Designing a minibinder for the minor curlin subunit of Pseudomonas

An arginine, the last residue of the target chain, marks one end of the binding site on the minor curlin subunit from Pseudomonas. The structures and outcomes here all come from computation, and none has been checked by experiment.

Target sequence: MNTPTAALLCLLALCVSAGVRADDLMENDDLAPNSADLGELPPPVGQQALIDQNGQVNLALLSQNGQSLLGKIVQSGSNQEAYILQQGSDLMALITQNGSGNAASITQTGSHNRAQISQNGNNNDASIEQAGTGLQSAVSQSGNGMSVSVKQYR

Starting binder, 63 residues: SNKVRFERKGGDYIEIELSNLDDEEIIEIIREALERLEEEDEKVIIPIIFPDGNKIKLKFQVQ

Modelled complex:
Amino acid sequence: MNTPTAALLCLLALCVSAGVRADDLMENDDLAPNSADLGELPPPVGQQALIDQNGQVNLALLSQNGQSLLGKIVQSGSNQEAYILQQGSDLMALITQNGSGNAASITQTGSHNRAQISQNGNNNDASIEQAGTGLQSAVSQSGNGMSVSVKQYR
Amino acid sequence: SNKVRFERKGGDYIEIELSNLDDEEIIEIIREALERLEEEDEKVIIPIIFPDGNKIKLKFQVQ
């Protein structure tokens, strides 16, 4: 029996690193969106989930449900946590963490949304929640012990 | 920690909470920058530099 409807593409990626050897470095030579302007990029093709972890005890969770989704998590250091949840279409989320003990979370629901978190330092906490259409926000933290929560609704 | 809430005329809104935001002047600066996003510019960048060298940068844009 064929179920021809609703091929629900749910991409779930869970990565935990412990005792990792430093053998691969992420190139910063324009291979993927950086901290510049995610809003200038065209819709993603399909579902793309990229996780690059270097260091020890970094946790990354990326959950995608929908179409034209890009989620990317880059962690360098130790004891960091990153979460991306995307539900909808034409959504982009980027988390970059450098240091230790940082935590970041992006939740996107709807369409045509862009969110970016960049953390450089230690024990920083950041979250972005977007629900709606055409929302763009970015948070950049440099230092230690900072907490930022951004919520956008449209 | 203090919150900044700003509701735009289109019925959407932005809420920001910072744990290190103890200064009411900083809260008002953030609120005024968000109001500019609705009226004049499609993009707002809010850099916050603390005396201890900590930095936060917020960016918001409307399509």

The binder's strand 2 pairs backbone to backbone with the target from S147 to Y153, ending near that arginine, R154. Its strand 4 pairs with the target from Q136 to S142. Every mutation is in the binder, and each variant is compared with the baseline, the best design so far.

1. Does E to W at position 15 make the binder stickier? No, it is predicted to be less sticky. In strand 2, E15 pairs backbones with target K151 and rests against it. With tryptophan, no reliable bound arrangement emerges, perhaps because a bulky ring suits a lysine neighbour less than an acid does. E15 stays.

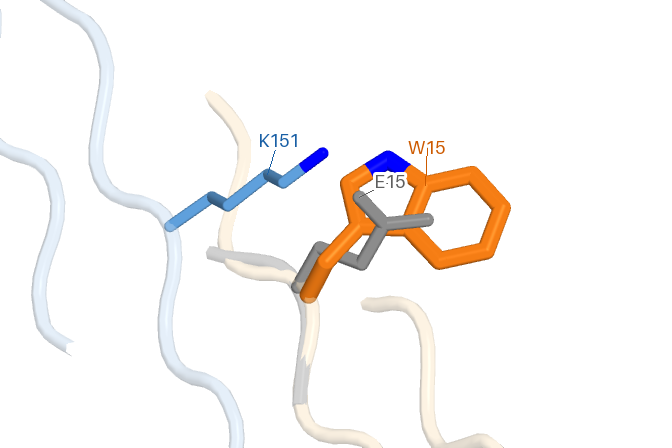
E to W at position 15 near target K151, with the old side chain gray, the new one orange and target residues blue. In every panel, a dashed line is a polar contact in that particular model; only those that persist from model to model count as bonds in the text.

2. Would V to R at position 62 bind more weakly than the baseline, or more strongly? More strongly, the prediction says. V62, in strand 4, only grazes target G134 and R154, and the arginine makes no lasting contact, so the contacts do not explain the gain. R62 joins the baseline.

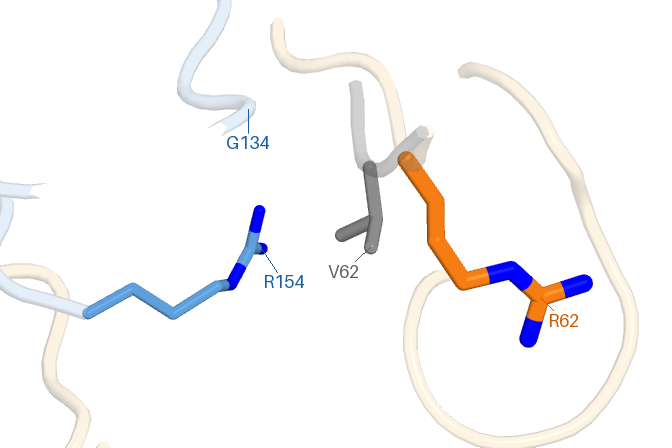
V to R at position 62, with target G134 and R154.

3. What happens to binding with Y to W at position 13 and E to Y at position 15? Predicted binding drops sharply. In strand 2, Y13 lies against target K151 and Y153, and the two positions pair backbones with Y153 and K151 respectively. The variant cannot be placed with confidence. Larger rings may crowd this stretch, though either mutation could be responsible. Neither is kept.

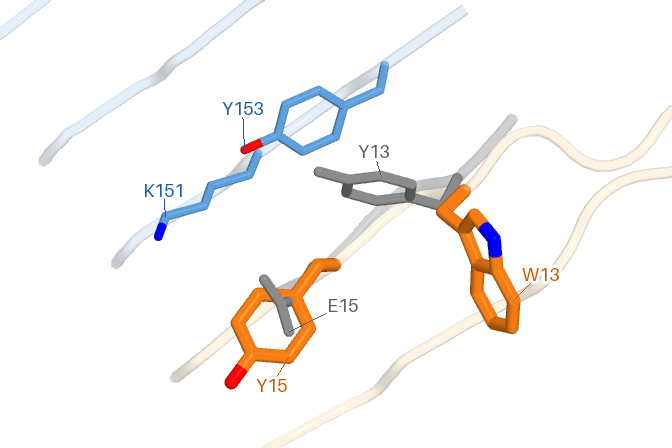
Y to W at position 13 and E to Y at position 15, with target K151 and Y153.

4. True or false: N to S at position 54 with K to E at position 59 strengthens binding. False; modelled binding is much weaker. In strand 4, N54 touches target G143 and M146 and hydrogen-bonds to the N144 backbone, while K59 forms a salt bridge with target D37. Serine may be too short, and glutamate may repel D37. No dependable complex results, and the baseline stands.

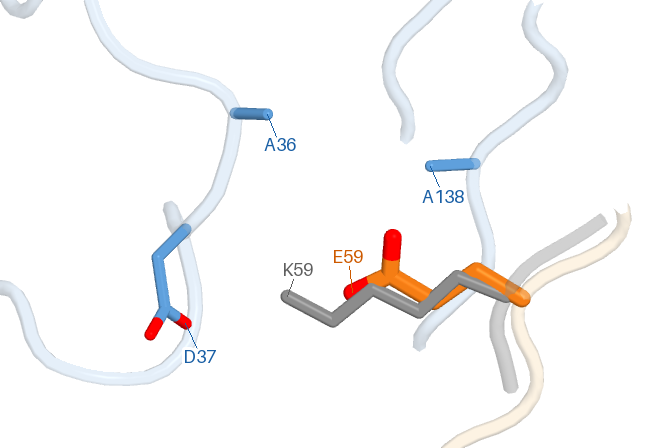
K to E at position 59, laid onto the earlier pose, with target A36, D37 and A138.

5. How do K to E at position 55, I to N at position 56 and F to Q at position 60 change binding? They severely erode predicted binding. Along strand 4, K55 pairs backbones with target S142, I56 sits against M146 and V148, and F60 against S137 and V150. Turning two hydrophobic contacts polar plausibly explains why the variant finds no clear placement. All three are discarded.

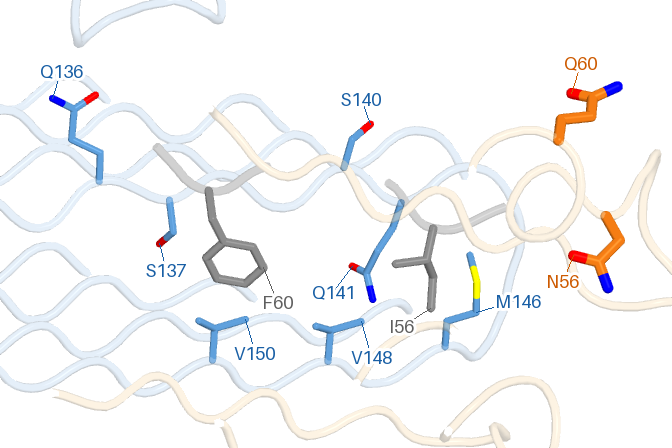
I to N at position 56 and F to Q at position 60, laid onto the earlier pose, with target residues including M146, V148 and V150.

6. How do I to H at position 16 and Q to S at position 63 affect the favourability of binding? It goes far down in the model. I16, in strand 2, brushes target S149 and V150, and the terminal Q63 brushes G134 and Q136. Such light contacts hardly explain why the bound arrangement becomes uncertain. The pair is dropped.

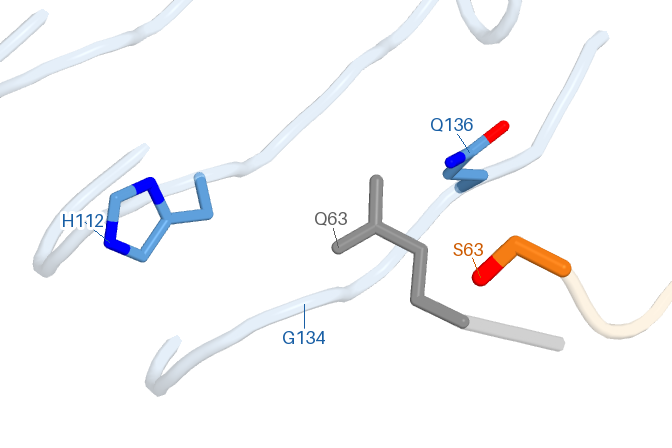
Q to S at position 63, laid onto the earlier pose, with target H112, G134 and Q136.

7. Do L to I at position 18, S to K at position 19 and Q to A at position 61 make the binder stickier? Yes, it is predicted to be stickier. I18, in strand 2, still meets target V148. In the next loop, K19 keeps its backbone pairing with target S147 but loses serine's extra hydrogen bond. A61, in strand 4, holds target Q136 as before, and binder F60 gains contact with target Q152. Isoleucine's preference for strands may help, but no mutation is isolated. All three enter the baseline.

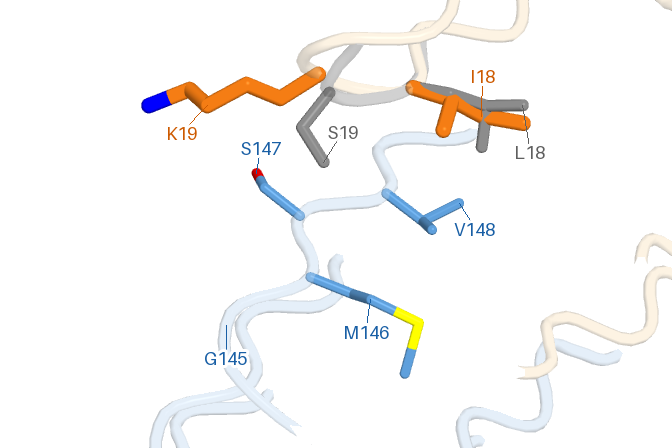
S to K at position 19 and L to I at position 18, with target G145, M146, S147 and V148.

8. Would K to G at position 59 with F to H at position 60 bind more weakly or more strongly? Far more weakly, by prediction. Glycine keeps strand 4 paired with target A138 but loses the salt bridge to D37. Histidine hydrogen-bonds to target S137 but gives up V150 and Q152. Binder I14 and I16 now reach V150, apparently too little to compensate, and flexible glycine may also loosen the strand. The baseline stays.

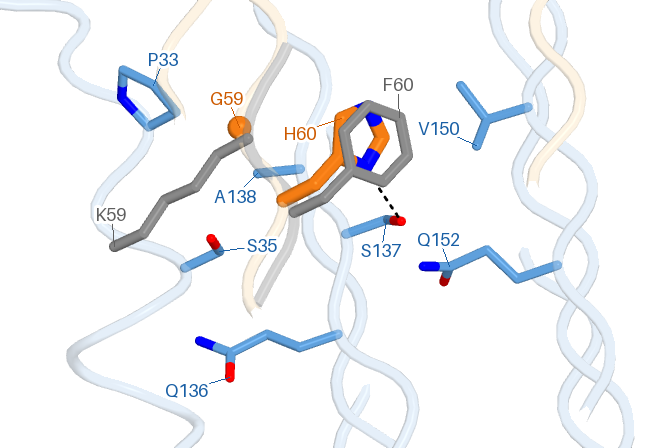
F to H at position 60 and K to G at position 59, with target residues including S137, A138, V150 and Q152.

9. What happens to binding with I to Q at position 16? Computed binding falls steeply, and the binder has no convincing placement. I16 only skims target S149 and V150, yet this mutation alone does the damage. As histidine also fared badly in variant 6, a hydrophobic residue may be needed to support strand 2 or the binder's core. I16 remains.

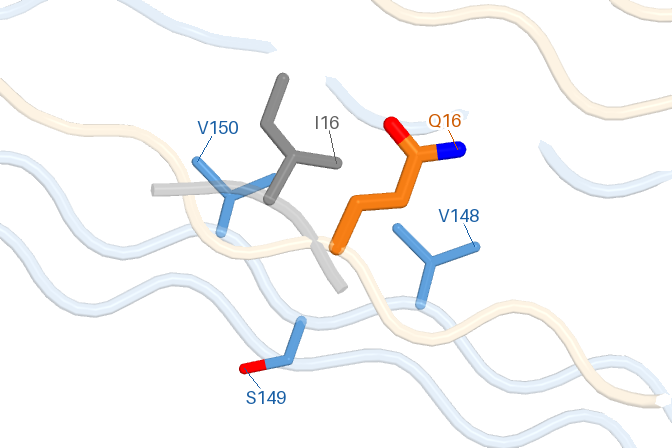
I to Q at position 16, with target V148, S149 and V150.

10. True or false: Y to F at position 13 with F to E at position 60 strengthens binding. False; it is expected to be much weaker, with no trustworthy complex. Position 13 loses only a hydroxyl from the ring beside target K151 and Y153. Position 60 puts a charge where a ring met target S137, V150 and Q152, which seems the likelier cause. Neither carries forward.

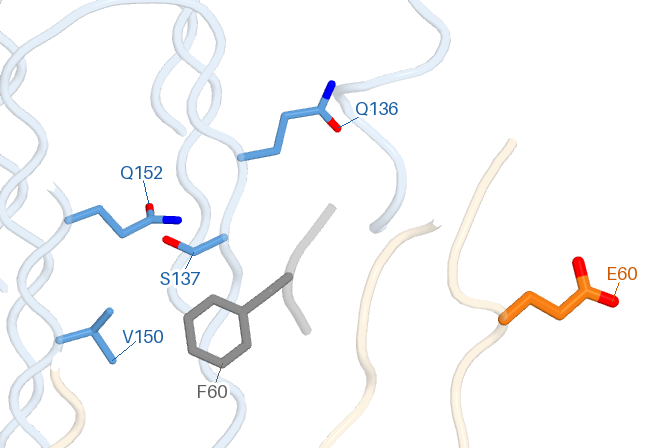
F to E at position 60, laid onto the earlier pose, with target Q136, S137, V150 and Q152.

11. How do E to L at position 17, K to R at position 57 and Q to N at position 63 change binding? They erode modelled binding. L17 in strand 2 and R57 in strand 4 keep their backbone bonds to target S149 and S140, but R57 no longer leans on S140. The shorter N63 loses a hydrogen bond to target Q136, and binder I14 leaves target Q152. These small losses may add up. The baseline is unchanged.

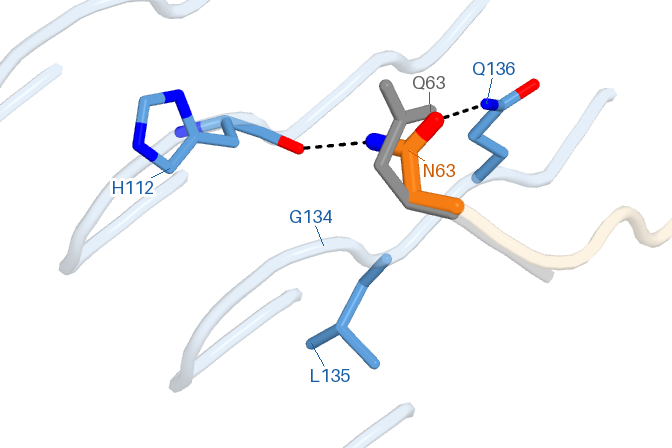
Q to N at position 63, with target H112, G134, L135 and Q136.

12. How do K to F at position 55 and K to M at position 57 affect the favourability of binding? It is about the same in the model. Both keep strand 4's backbone bonds, to target S142 and S140. F55 gains packing against S142 while M57 loses it against S140, suggesting that the backbone matters most here. The baseline keeps its lysines.

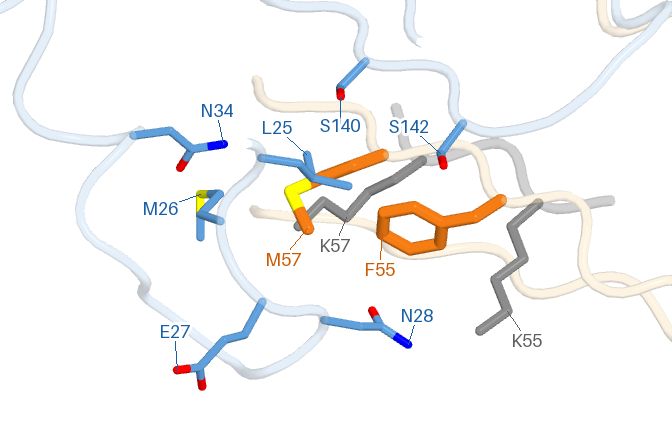
K to F at position 55 and K to M at position 57, with target residues including S140 and S142.

13. Does D to E at position 12 make the binder stickier? No, it is predicted to be about equally sticky. D12, in strand 2, rests against target R154. The longer glutamate does too and adds a salt bridge, without clear benefit, perhaps because water competes for charges at a chain end. The baseline keeps D12.

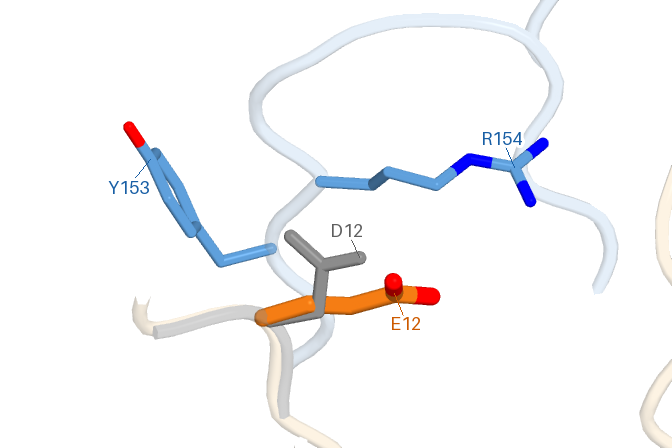
D to E at position 12, with target Y153 and R154.

14. Would I to V at position 18 with L to D at position 58 bind more weakly or more strongly? Much more weakly, the model suggests, and the placement becomes unreliable. I18 in strand 2 contacts target V148, and L58 in strand 4 contacts V139. Valine is a modest trim, so a charge facing hydrophobic V139 is the stronger suspect. Both are set aside.

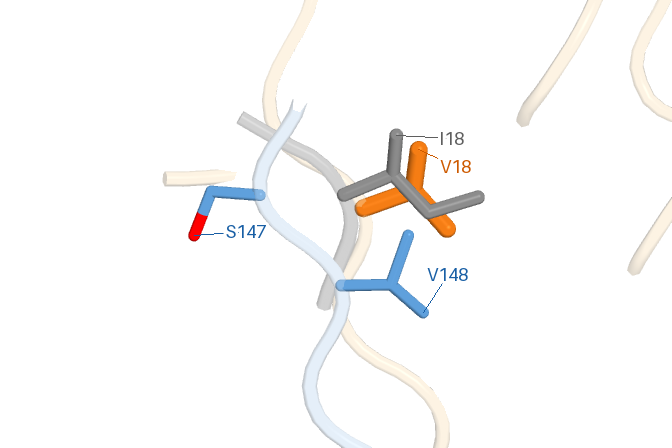
I to V at position 18, laid onto the earlier pose, with target S147 and V148.

15. What happens to binding with F to P at position 60? Predicted binding decreases greatly, leaving no well-defined complex. Proline removes the ring that meets target S137, V150 and Q152. It also lacks a backbone NH and probably distorts strand 4. F60 stays.

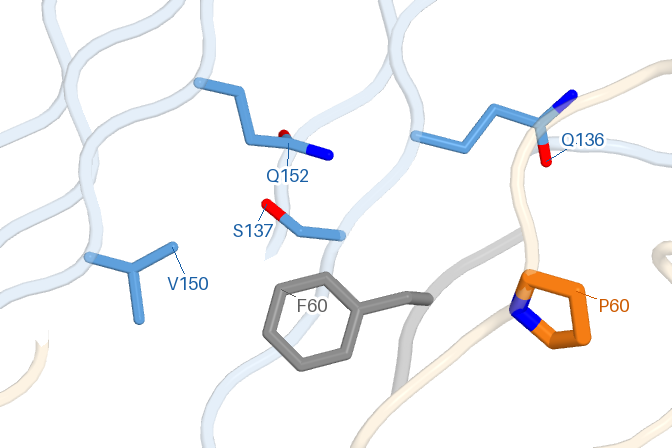
F to P at position 60, laid onto the earlier pose, with target Q136, S137, V150 and Q152.

16. True or false: E to T at position 15, K to Q at position 59 and Q to N at position 63 strengthen binding. False; computed binding weakens. T15 still pairs with target K151. Q59 trades the salt bridge with target D37 for a hydrogen bond to the A36 backbone and packing against A138. N63 loses its bond to target Q136, and binder F60 slips from target Q152. The lost charges may matter, but the causes cannot be separated. None is retained.

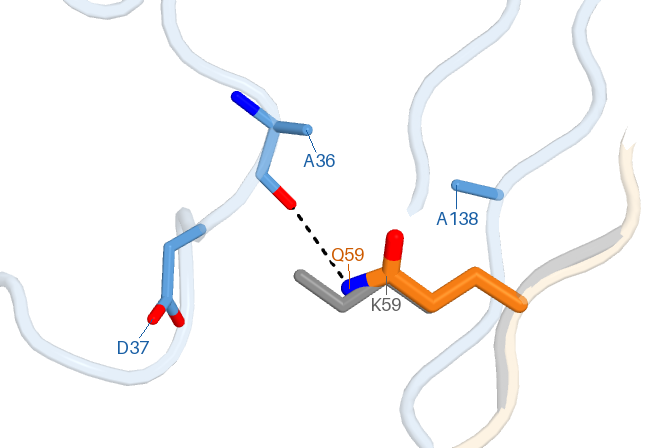
K to Q at position 59, with target A36, D37 and A138.

17. How do E to K at position 17 and K to V at position 55 change binding? They leave predicted binding roughly as it is. Before and after, these strand positions meet target S149 and S142 through backbone bonds, which likely explains why even a charge reversal is tolerated. The baseline stands.

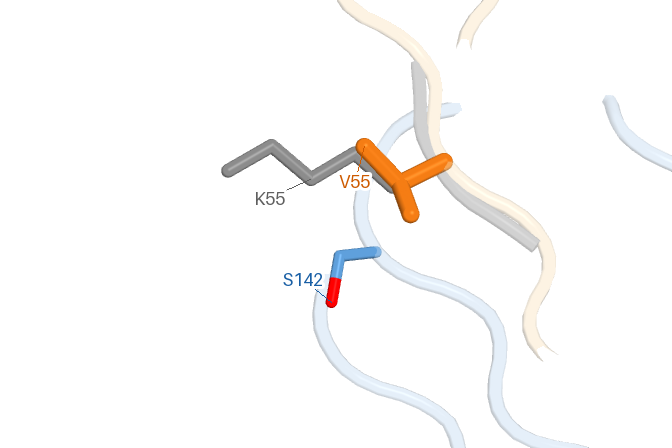
K to V at position 55, with target S142.

18. How do I to D at position 26 and E to L at position 38 affect the favourability of binding? It goes up in the model. Both lie in the binder's first helix, with no sustained target contact before or after. Elsewhere, binder I16, A61 and R62 gain contacts with target V150, Q152 and L135 respectively, while F60 loses Q152. The effect is presumably indirect, through the binder's fold. Both join the baseline.

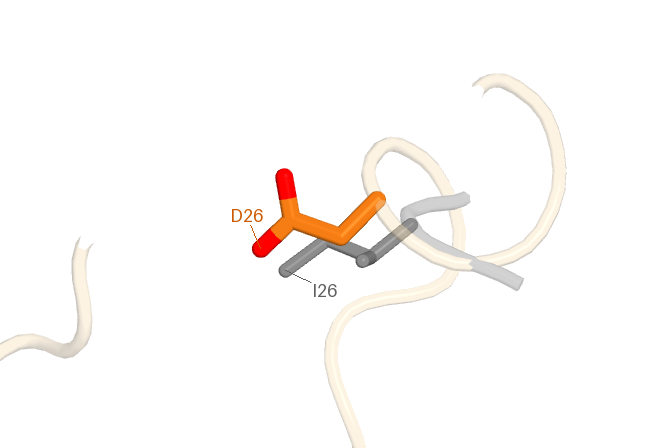
I to D at position 26, with no target residue close enough to draw.

19. Does D to E at position 12 make this baseline stickier? Yes, it is predicted to be stickier. Glutamate lies against target R154 as aspartate did, this time without a salt bridge. Binder Q63 gains contact with target G134, and A61 loses its bond to target Q152. The contacts do not clearly explain the difference from variant 13, though the helix mutations may contribute. E12 is kept.

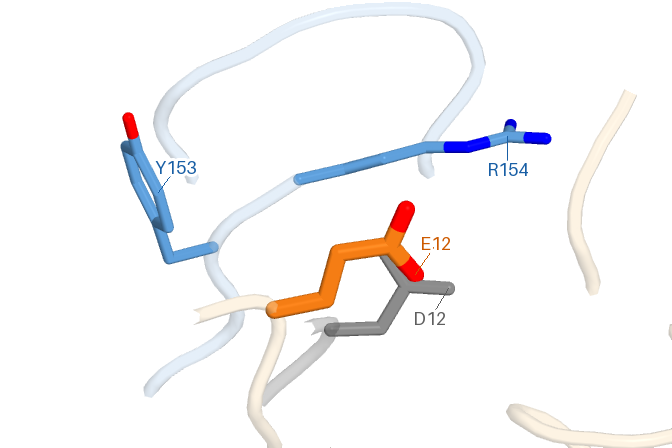
D to E at position 12, with target Y153 and R154.

The best design combines variants 2, 7, 18 and 19. It is predicted to bind far better than the start, with a confidently modelled interface.

Final binder: SNKVRFERKGGEYIEIEIKNLDDEEDIEIIREALERLLEEDEKVIIPIIFPDGNKIKLKFARQ

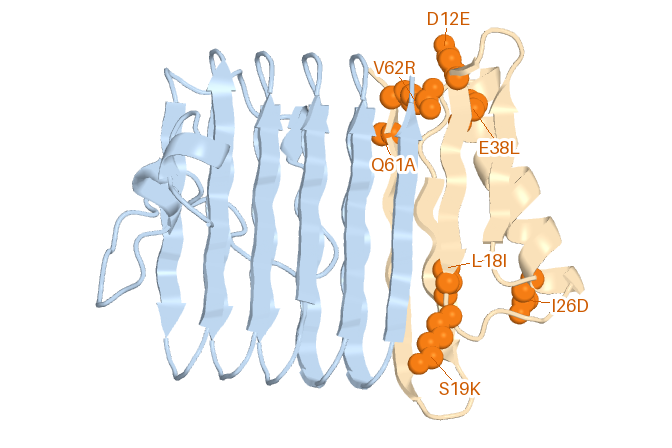
The final complex, with the target pale blue, the binder pale orange and side chains that differ from the start as orange spheres.

The predictions favor a binder that pairs two strands with the target's backbone and lays hydrophobic side chains between them. They favor isoleucine at binder positions 16 and 18 against target V150 and V148, I56 against M146 and V148, L58 against V139, and F60 against S137 and V150. The evidence is most direct at 16 and 60, since the others were only mutated in combination.

Around this core, they favor keeping binder Y13 beside target Y153, E15 beside K151, N54 beside M146 and an acid at 12 beside R154. K59 and Q63 are also worth keeping, although the final model lacks the K59 salt bridge. Positions 17, 55 and 57 appear more tolerant. The changes to avoid are polar or charged residues at the hydrophobic positions, bulky rings at 15, and proline or probably glycine within strand 4.